Target, CD209 antigen-like protein E from Triplophysa (possibly one domain of it): MDQRSDNFKWVYYNFSFYYFSSEKKSWSNSRQDCKQRGADLVIINSKEEQEFLQKSTAGYYFWIGLRKKKEVWNWIDETTSSTSLWMNGYPRRYNNYCALTSTSGFADDSCNYNYGWICENRVSNRS
Starting binder, a nanobody: QVQLQESGGGSVQAGGSLTLSCAASGYISKYSLMGWFRQAPGKENEGVAAIFIIDGYTTYADSVKGRFTISRDNAKDTVYLRMNSLKPEDTAIYYCASVTIDVRLDPLYLYWGQGTQVTVSS

A model of the two together, with the target as the first chain:
């Protein structure tokens, strides 16, 4: 897998750039931080991308661009999530509406709790 | 402000070769990545090859490794994509791109050329 960083803030992987926060914020404030950097919370589109990100989390939880709306888990680009990405026993049955990733896969929690976050700037976008 | 101009596209038979060029005008930060992306009809845009300006490190999509080579002429701000052993699935519009990843310039800046058509016939 092609990965590289010339800048300690942004990690290059497979034609995308990723920012792993050192701070913790709520899901919404994390998303706002990504947008201020010209990015958004990470959307995970493949198993290979998932493995890269999970390996890079070093055992910590990070907010990702996946949330529950109208009882359905959707990525922030409005696509539906795959259940194969969740940690065993997740998502939980309670009213947790935001998703995290870690070394072991996805978990969910209340969007108001503070965690690290991952921003993604996908270079293949054309505008 | 960066402007990118591609050249070198065209038609070739399978197994043939082409070299694409991308001339950059305007300021190119040493913290930039320059590279090639392609879009085939009905498919999403995908990365092909990229080169980091600061040290010349190169990366490639798995589908082109061993067949394509990206290189840069530092004196001319020109990036080349040498494409060998071309296959019909390489048919696409190829776009040059520049991405500036300077930590002091959040957000990242992305520039695109107009594209050049590559057609590989069987």
């Amino acid at each position: 897998m092609d990965q590289r960083s010339d800048n300690f803030k942004w990690v290059y992987y497979n034609f995308s750039f990723y920012y792993f926060s050192s701070e913790k914020k709520s899901w919404s404030n994390s998303r706002q931080d990504c947008k201020q950097r010209g990015a958004d919370l990470v959307i995970i589109n493949s198993k290979e991308e998932q493995e890269f990100l999970q390996k890079s989390t070093a055992g910590y939880y990070f907010w990702i661009g996946l949330r529950k709306k109208k009882e359905v888990w959707n990525w922030i680009d409005e696509t539906t999530s795959s259940t194969s990405l969740w940690m065993n026993g997740y998502p939980r049955r309670y009213n947790n509406y935001c998703a995290l990733t870690s070394t072991s896969g996805f978990a969910d929690d209340s969007c108001n709790y503070n965690y690290g976050w991952i921003c993604e700037n996908r270079v293949s976008n054309r505008s | 402000q960066v402007q990118l101009q591609e050249s070198g596209g065209g038609s070739v038979q399978a197994g043939g070769s082409l070299t694409l060029s991308c001339a950059a005008s305007g300021y190119i930060s040493k913290y930039s990545l320059m590279g090639w992306f392609r879009q085939a009809p009905g498919k999403e845009n995908e990365g092909v090859a990229a080169i980091f300006i600061i040290d010349g490190y190169t990366t490639y999509a798995d589908s082109v490794k061993g067949r394509f080579t990206i290189s840069r002429d530092n004196a001319k701000d020109t990036v080349y994509l040498r494409m060998n052993s071309l296959k019909p699935e390489d048919t696409a519009i190829y776009y040059c791109a520049s991405v500036t990843i300077d930590v002091r310039l959040d957000p990242l800046y992305l520039y695109w050329g107009q594209g050049t058509q590559v057609t590989v016939s069987s």

Residues are numbered sequentially along each chain as shown, not by an antibody scheme. Every structure, contact and outcome described here was computed; none was measured in an experiment.

The target belongs by name to the CD209 family of C-type lectin-like proteins. The surface addressed by the starting binder combined aromatic and charged features. At its centre lay the target's Trp10, Tyr12 and Phe17, with Phe15 and Val123 nearby. Around them were Asp2, Arg4 and Asp6 on one side, and Lys9 and Arg37 on another.

The binder's Leu33, in the first binding loop, packed on target Tyr12. In the second loop, Phe52, Asp55, Tyr57 and Thr59 faced Asp2, Arg4 and Tyr12. The long third loop placed Val99, Ile101 and Leu108 against the aromatic centre, while Asp106 and Pro107 met Arg37. Framework residues Phe37, Asn45, Tyr95 and Trp112 reached the target's tail, from Val123 to Arg126.

Each candidate was built from the current lead, and replaced it only if predicted to bind better.

## Candidate 1: Leu33Thr

Leu33 of the binder's first loop packed its greasy side chain on target Tyr12. The mutation put a smaller, partly polar residue there.

Leu33Thr: a much worse binder, by prediction. The lead was kept. The model did not settle on a reliable pose, so no new contacts could be read. A likely reason is that threonine offers less nonpolar surface to the tyrosine ring.

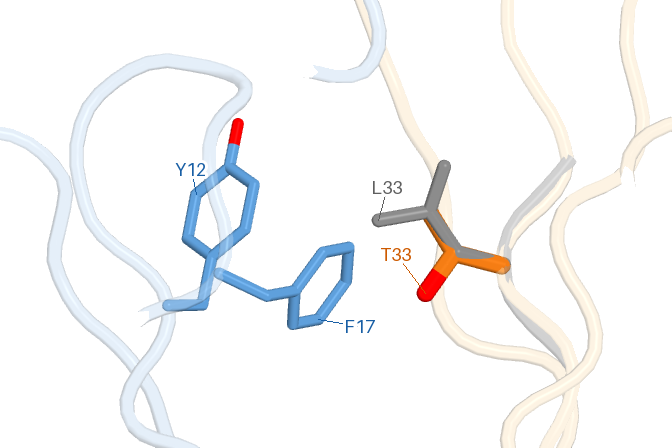
Leu33Thr laid onto the lead's pose, near target Tyr12 and Phe17, with the old side chain in gray, the new one in orange and target residues in blue. The close-ups each come from a single predicted structure, whose polar contacts are dashed; the text counts only contacts that most of the models share.

## Candidate 2: Leu33Glu

The same leucine, still resting on target Tyr12, was exchanged for glutamate, which is longer and negatively charged.

As this report reads the prediction, Leu33Glu was a loss for binding, and a large one. The lead stood. Again the computed complex was too uncertain to assign contacts to the new side chain. The probable cause is the cost of placing a charge where a nonpolar group had met an aromatic ring.

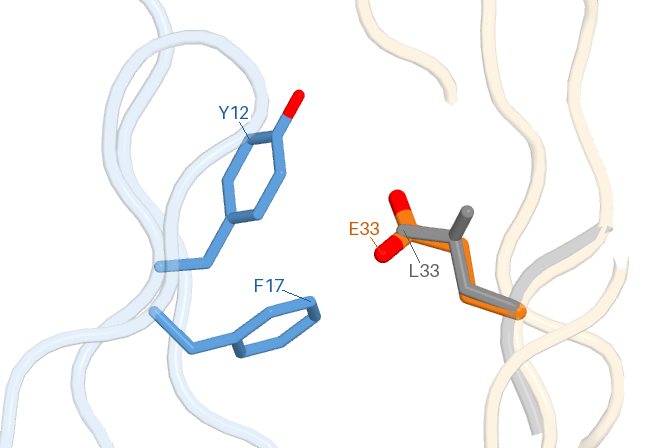
Leu33Glu laid onto the lead's pose, beside target Tyr12 and Phe17.

## Candidate 3: Asp55Thr, Thr59Ser and Asp106Ile

Three binder positions changed together. Asp55, in the second loop, formed a salt bridge with target Arg4, although it also sat near the like charge of Asp6. Thr59 packed on Asp2 and Tyr12 and hydrogen-bonded to Tyr12. Asp106, in the third loop, packed on Arg37 and paired with it in a salt bridge.

Predicted affinity after the three mutations stood far below that of the current lead, which was retained. No dependable pose emerged. Two acidic partners for target arginines were removed at once, which may explain much of the loss, but the individual contributions cannot be separated.

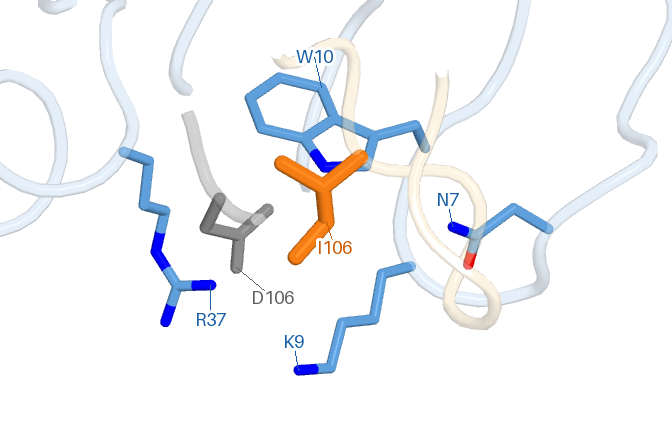
Asp106Ile laid onto the lead's pose, near target Asn7, Lys9, Trp10 and Arg37.

## Candidate 4: Phe52Trp, Val99Ile and Asp106Asn

Phe52 of the second loop packed on target Arg4 and Tyr12. Val99 of the third loop packed on Phe17 and Val123, and Asp106 held its salt bridge with Arg37. The mutations enlarged the first two side chains and removed the charge from the third.

Phe52Trp, Val99Ile and Asp106Asn: a worse binder, according to the model. The lead did not change. The new contacts remained unresolved. Extra bulk at two packed positions and a lost charge pair are both plausible causes, and this candidate could not distinguish them.

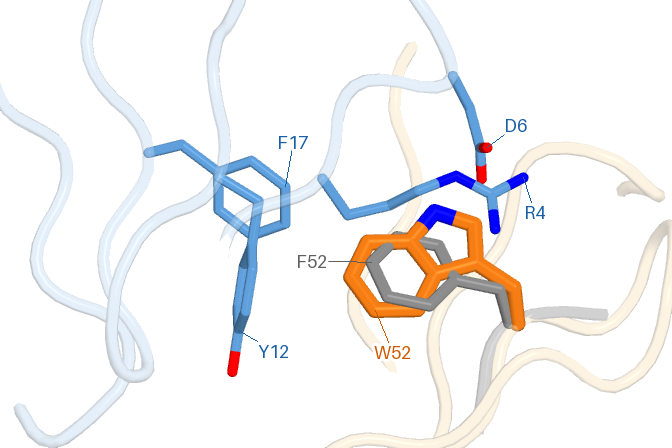
Phe52Trp laid onto the lead's pose, near target Arg4, Asp6, Tyr12 and Phe17.

## Candidate 5: Asp55Ser

Here Asp55 was changed alone. Its salt bridge with target Arg4 came with a drawback, the nearby negative charge of Asp6. Serine is smaller and neutral.

On this report's reading, Asp55Ser was a loss for binding in the prediction, and the lead was carried on. The modelled pose was not trustworthy enough to show what serine touched. The result suggests that attraction to Arg4 outweighed any relief from repulsion by Asp6.

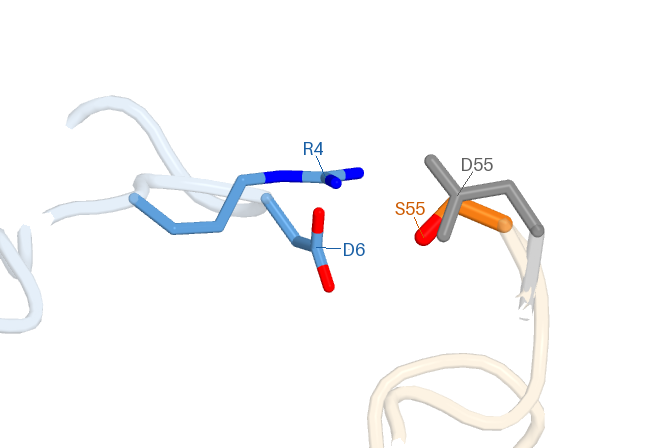
Asp55Ser laid onto the lead's pose, between target Arg4 and Asp6.

## Candidate 6: Phe52Met, Asp55Leu and Thr59Ser

This candidate altered three neighbours in the second loop. Phe52 packed on target Arg4 and Tyr12, Asp55 paired with Arg4, and Thr59 touched Asp2 and Tyr12, with a hydrogen bond to the latter.

Predicted affinity after these mutations stood far below that of the current lead, which remained in place. The model gave no firm placement for the new side chains. Losing the aromatic ring and the negative charge together probably weakened the hold around Arg4, though the share owed to each mutation is unknown.

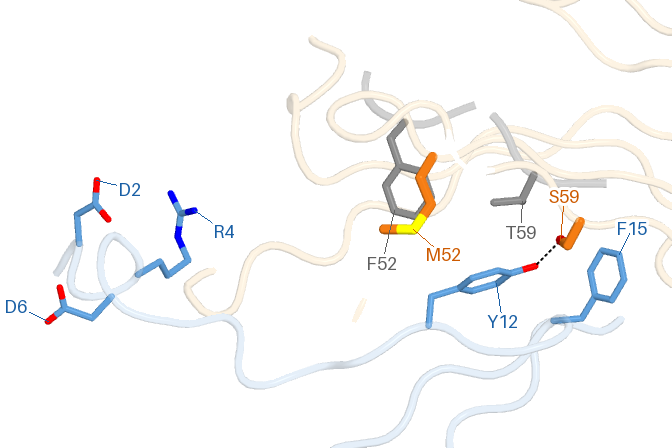
Phe52Met and Thr59Ser, with target Asp2, Arg4, Asp6, Tyr12 and Phe15.

## Candidate 7: Asp106Gly

Asp106 packed on target Arg37 and formed a salt bridge with it. Glycine removed the side chain entirely.

Asp106Gly: a worse binder, as predicted. The lead was unchanged. The pose was again too uncertain for contacts to be assigned. The simplest inference is that, in this version of the loop, nothing replaced the lost charge pairing with Arg37.

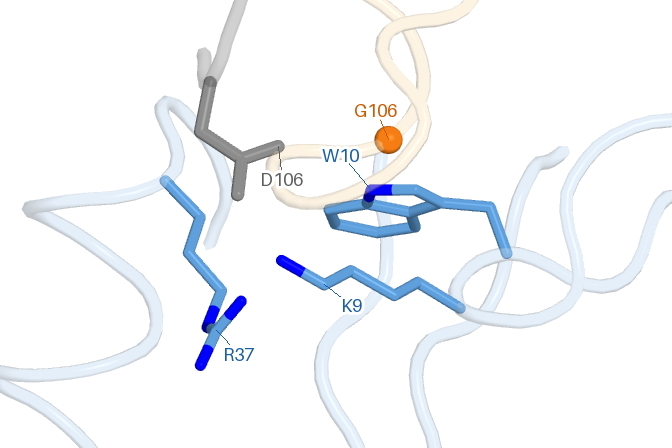
Asp106Gly laid onto the lead's pose, near target Lys9, Trp10 and Arg37.

## Candidate 8: Phe52Asn, Ile101Thr and Asp102Glu

Phe52 packed on target Arg4 and Tyr12, and Ile101 packed on Phe17. Asp102, also in the third loop, had no steady contact with the target. The mutations made the first two positions more polar and lengthened the acid at the third.

This report takes the trio as a large loss for binding in the prediction; the lead was kept. No interface could be read with confidence. Two nonpolar side chains had been taken from an aromatic surface, which is a reasonable explanation, but not one that can be pinned to either mutation.

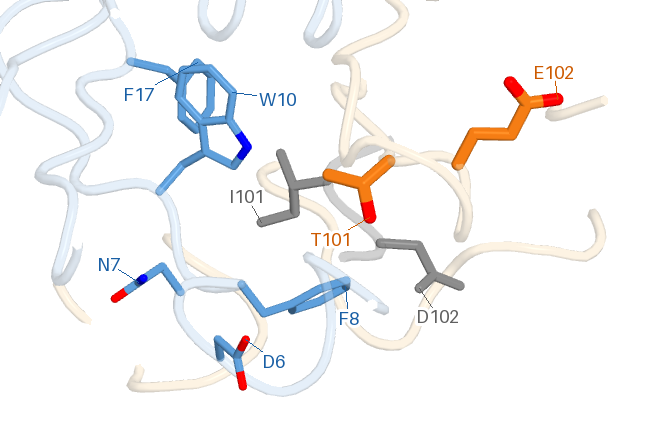
Ile101Thr and Asp102Glu, with target Asp6, Asn7, Phe8, Trp10 and Phe17.

## Candidate 9: Leu33Gln, Phe52Leu and Asp106Ser

Leu33 and Phe52 both packed on target Tyr12, with Phe52 also reaching Arg4. Asp106 was bound to Arg37 by its salt bridge. All three were replaced, by glutamine, leucine and serine respectively.

Predicted affinity after this combination stood far below that of the current lead, which continued unchanged. The complex was not reliably placed. Polar glutamine at position 33 may have been poorly suited to Tyr12, as threonine and glutamate seemed to be, but the other two mutations could also have contributed.

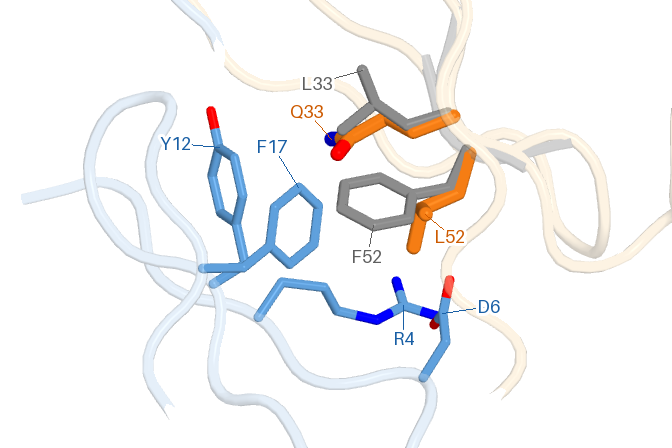
Leu33Gln and Phe52Leu laid onto the lead's pose, near target Arg4, Asp6, Tyr12 and Phe17.

## Candidate 10: Thr59Arg

Thr59 sat against target Asp2 and Tyr12 and hydrogen-bonded to Tyr12. Arginine is far larger and positively charged, so it could in principle attract Asp2.

Thr59Arg: a much worse binder in the model's estimate. The lead was retained. No credible pose showed arginine making that attraction. Its size is the likelier problem, since a compact residue had fitted close to both target residues.

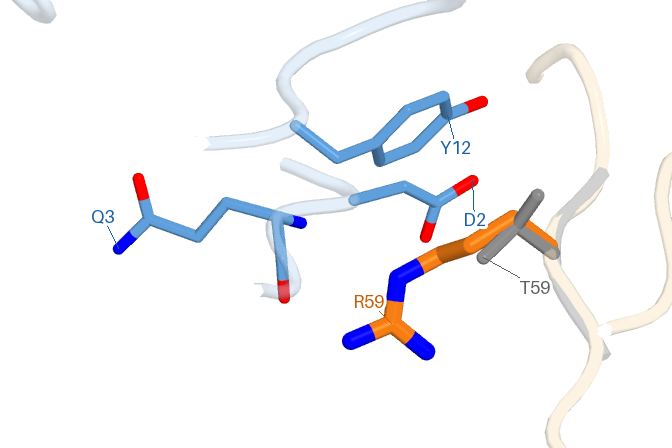
Thr59Arg laid onto the lead's pose, near target Asp2, Gln3 and Tyr12.

## Candidate 11: Tyr57Ser

Tyr57, in the second loop, packed its aromatic ring on target Arg4. Serine kept a hydroxyl group but lost the ring.

By this report's reading, Tyr57Ser was a loss for binding in the prediction, and the lead stayed as it was. Contacts for serine could not be established. The smaller side chain probably gave up much of the surface that had covered Arg4.

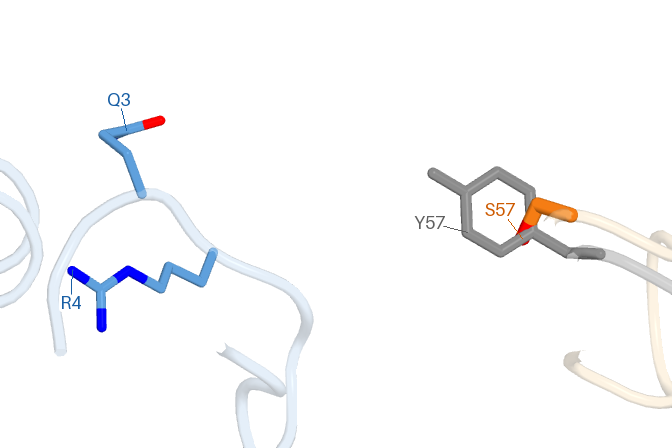
Tyr57Ser, with target Gln3 and Arg4.

## Candidate 12: Pro107Thr

Pro107, in the third loop, packed on target Arg37 and Gly38. Threonine replaced its rigid ring with a small, partly polar side chain.

Predicted affinity after Pro107Thr stood far above that of the current lead, so this candidate became the new lead. Thr107 still packed on Arg37 but no longer on Gly38. Elsewhere, Phe52 gained packing on Phe17, the backbone of Asp106 hydrogen-bonded to Trp10, and Thr59 exchanged its hydrogen bond to Tyr12 for one to Asp2. As the direct contact at 107 shrank, the benefit may have come from freeing the loop of proline's constraint.

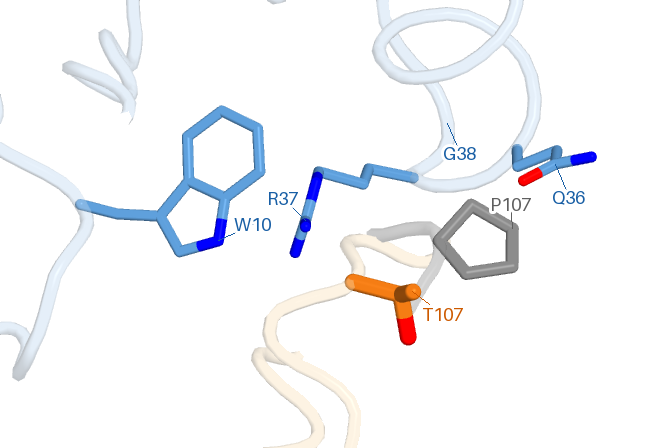
Pro107Thr, with target Trp10, Gln36, Arg37 and Gly38.

## Candidate 13: Asp55Glu, Tyr57Trp and Leu110Met

In the new lead, Asp55 kept its salt bridge with target Arg4 and Tyr57 packed on the same arginine. Leu110, late in the third loop, packed on Asn121 and Val123.

Asp55Glu, Tyr57Trp and Leu110Met: a much worse binder, by prediction. The lead was not replaced. Glu55 preserved the salt bridge, but Trp57 had no steady target contact and Met110 touched only Val123. The lost packing may account for the decline, though the three effects remain entangled.

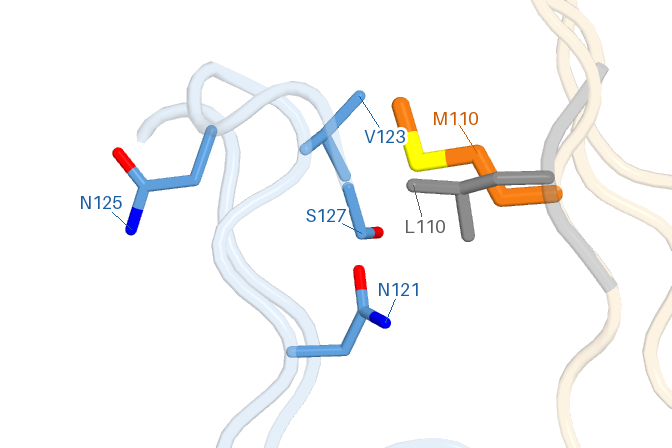
Leu110Met, with target Asn121, Val123, Asn125 and Ser127.

## Candidate 14: Leu110Asn

Leu110 was next changed alone. Its nonpolar side chain lay against target Asn121, a polar residue, and Val123.

The prediction, as read here, made Leu110Asn a clear gain for binding, and it became the current lead. Asn110 hydrogen-bonded to Asn121, a better match of polarity than leucine had offered. Trp112 also gained packing on Ser124, while Asn45 lost its packing there and Ile101 lost contact with Trp10.

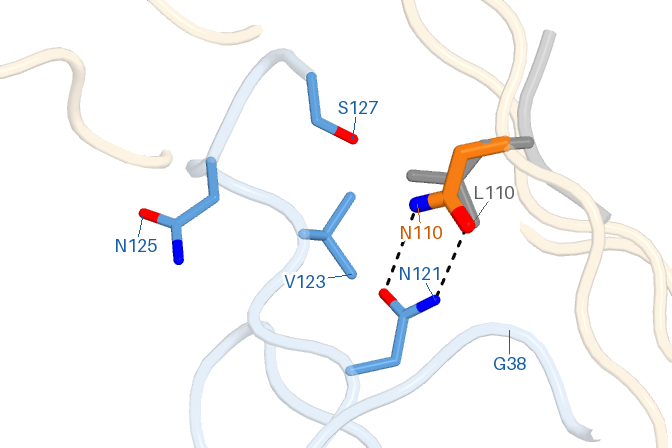
Leu110Asn, with target Gly38, Asn121, Val123, Asn125 and Ser127.

## Candidate 15: Val103Ile

Val103, in the third loop, packed on target Phe8. Isoleucine is slightly larger but equally nonpolar.

Predicted affinity after Val103Ile stood about level with that of the current lead, which was kept. Ile103 packed on Phe8 just as valine had. The similar chemistry of the two side chains fits the lack of change.

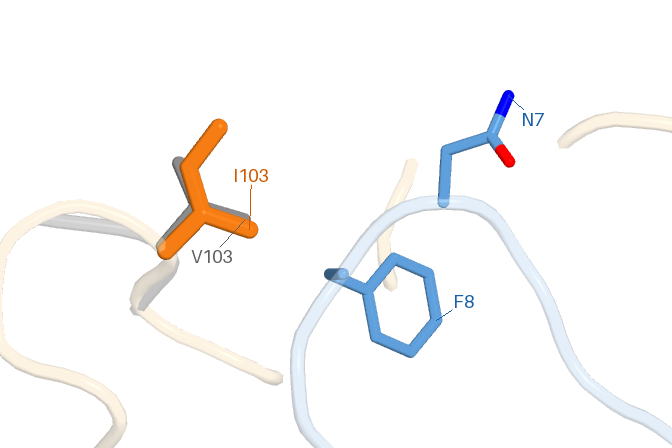
Val103Ile, with target Asn7 and Phe8.

## Candidate 16: Ile101Tyr, Asp106Asn and Thr107Lys

Three third-loop positions changed. Ile101 packed on target Phe8 and Phe17, Asp106 hydrogen-bonded to Trp10 through its backbone, and Thr107 packed on Arg37.

Ile101Tyr, Asp106Asn and Thr107Lys: a better binder in the model, and the new lead. Tyr101 packed on Phe8 and Trp10. Asn106 packed on Lys9 and hydrogen-bonded to Trp10, while Lys107 still lay along Arg37. Asn45 also regained packing on Ser124. Tyrosine's aromatic ring and neutral asparagine seem suited to these neighbours, but the gain belongs to the set.

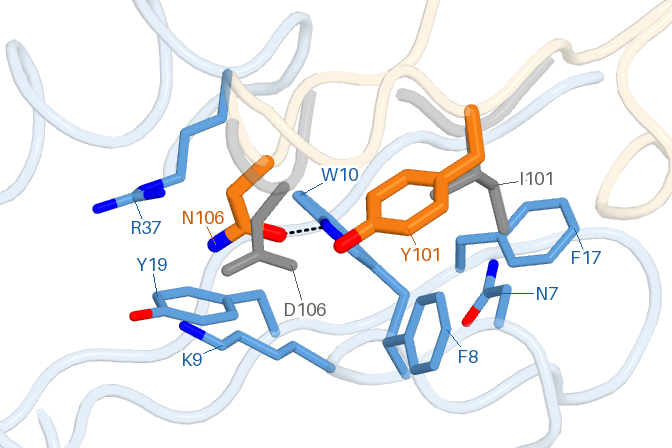
Ile101Tyr and Asp106Asn, with target Asn7, Phe8, Lys9, Trp10, Phe17, Tyr19 and Arg37.

## Candidate 17: Asn106Trp

Asn106 packed on target Lys9 and hydrogen-bonded to Trp10. Tryptophan brought a much larger aromatic side chain.

This report reads Asn106Trp as a large loss for binding in the prediction; the lead held. The binder's pose shifted, leaving Trp106 with only a marginal contact to Arg37. Packing by Asn45 on Ser124, Ala50 on Phe15 and Tyr57 on Asp2 disappeared. Excess bulk is the likely reason.

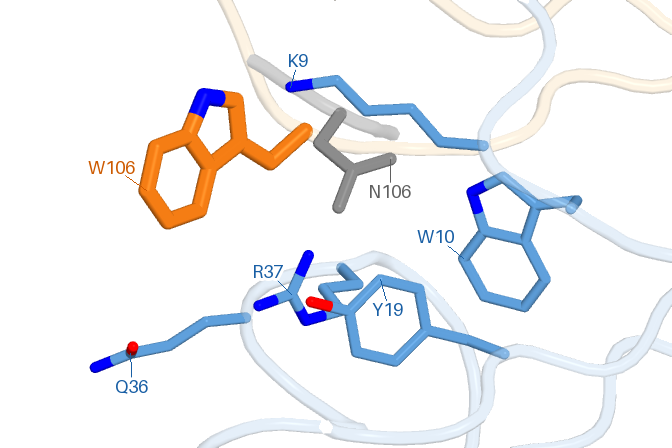
Asn106Trp, with target Lys9, Trp10, Tyr19, Gln36 and Arg37.

## Candidate 18: Tyr57Gly

Tyr57 now packed on target Asp2 and Arg4 and hydrogen-bonded to Asp2. Glycine left no side chain to do either.

Predicted affinity after Tyr57Gly stood far below that of the current lead, which was unchanged. No reliable pose was obtained. Loss of both the ring and its hydrogen-bonding group offers a straightforward explanation.

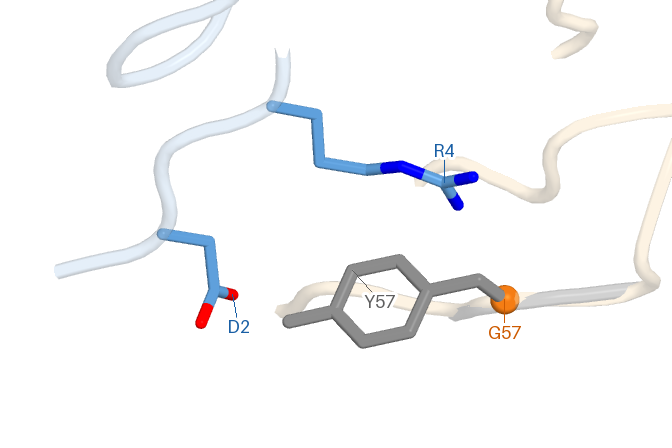
Tyr57Gly laid onto the lead's pose, near target Asp2 and Arg4.

## The best design and what the target favored

The best design overall was candidate 16, predicted to bind far better than the starting nanobody. It carried Ile101Tyr, Asp106Asn, Pro107Lys and Leu110Asn relative to the start.

Final binder: QVQLQESGGGSVQAGGSLTLSCAASGYISKYSLMGWFRQAPGKENEGVAAIFIIDGYTTYADSVKGRFTISRDNAKDTVYLRMNSLKPEDTAIYYCASVTYDVRLNKLYNYWGQGTQVTVSS

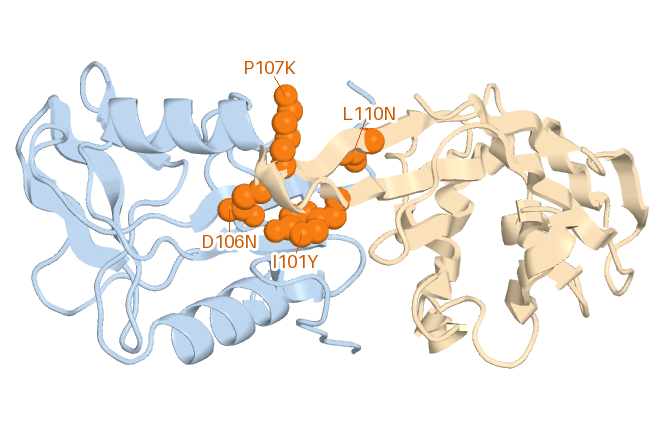
The whole final complex, with the target in pale blue, the binder in pale orange and the side chains that differ from the start as orange spheres.

The predictions favor a nonpolar residue at binder position 33, facing target Tyr12 and Phe17; threonine and glutamate each failed there alone. Position 55 favors an acid for Arg4. Aspartate is the safer choice, since glutamate was tried only in a losing group. Position 57 favors tyrosine, which serves both Asp2 and Arg4, and position 59 a compact threonine rather than arginine. Phenylalanine at 52 remains the best supported choice, although its replacements were never tested alone.

In the third loop, position 110 favors asparagine to meet Asn121. Position 107 favors leaving proline behind: threonine helped alone, and lysine was accepted within a winning set. Tyrosine at 101 and asparagine at 106 come from that same set, so their separate value is unproven. At 106, glycine lost in the original loop and tryptophan lost in the improved one, which argues against both an empty position and a very bulky one. Position 103 tolerates either valine or isoleucine against Phe8.

Leu108 and the framework contacts of Phe37, Asn45, Tyr95 and Trp112 were never varied, so keeping them is prudent rather than proven. Overall, the predictions favor nonpolar and aromatic packing at the centre, an acid for Arg4 and polar partners at the edge, and they warn against polar substitutions under Tyr12 and oversized side chains at 59 and 106.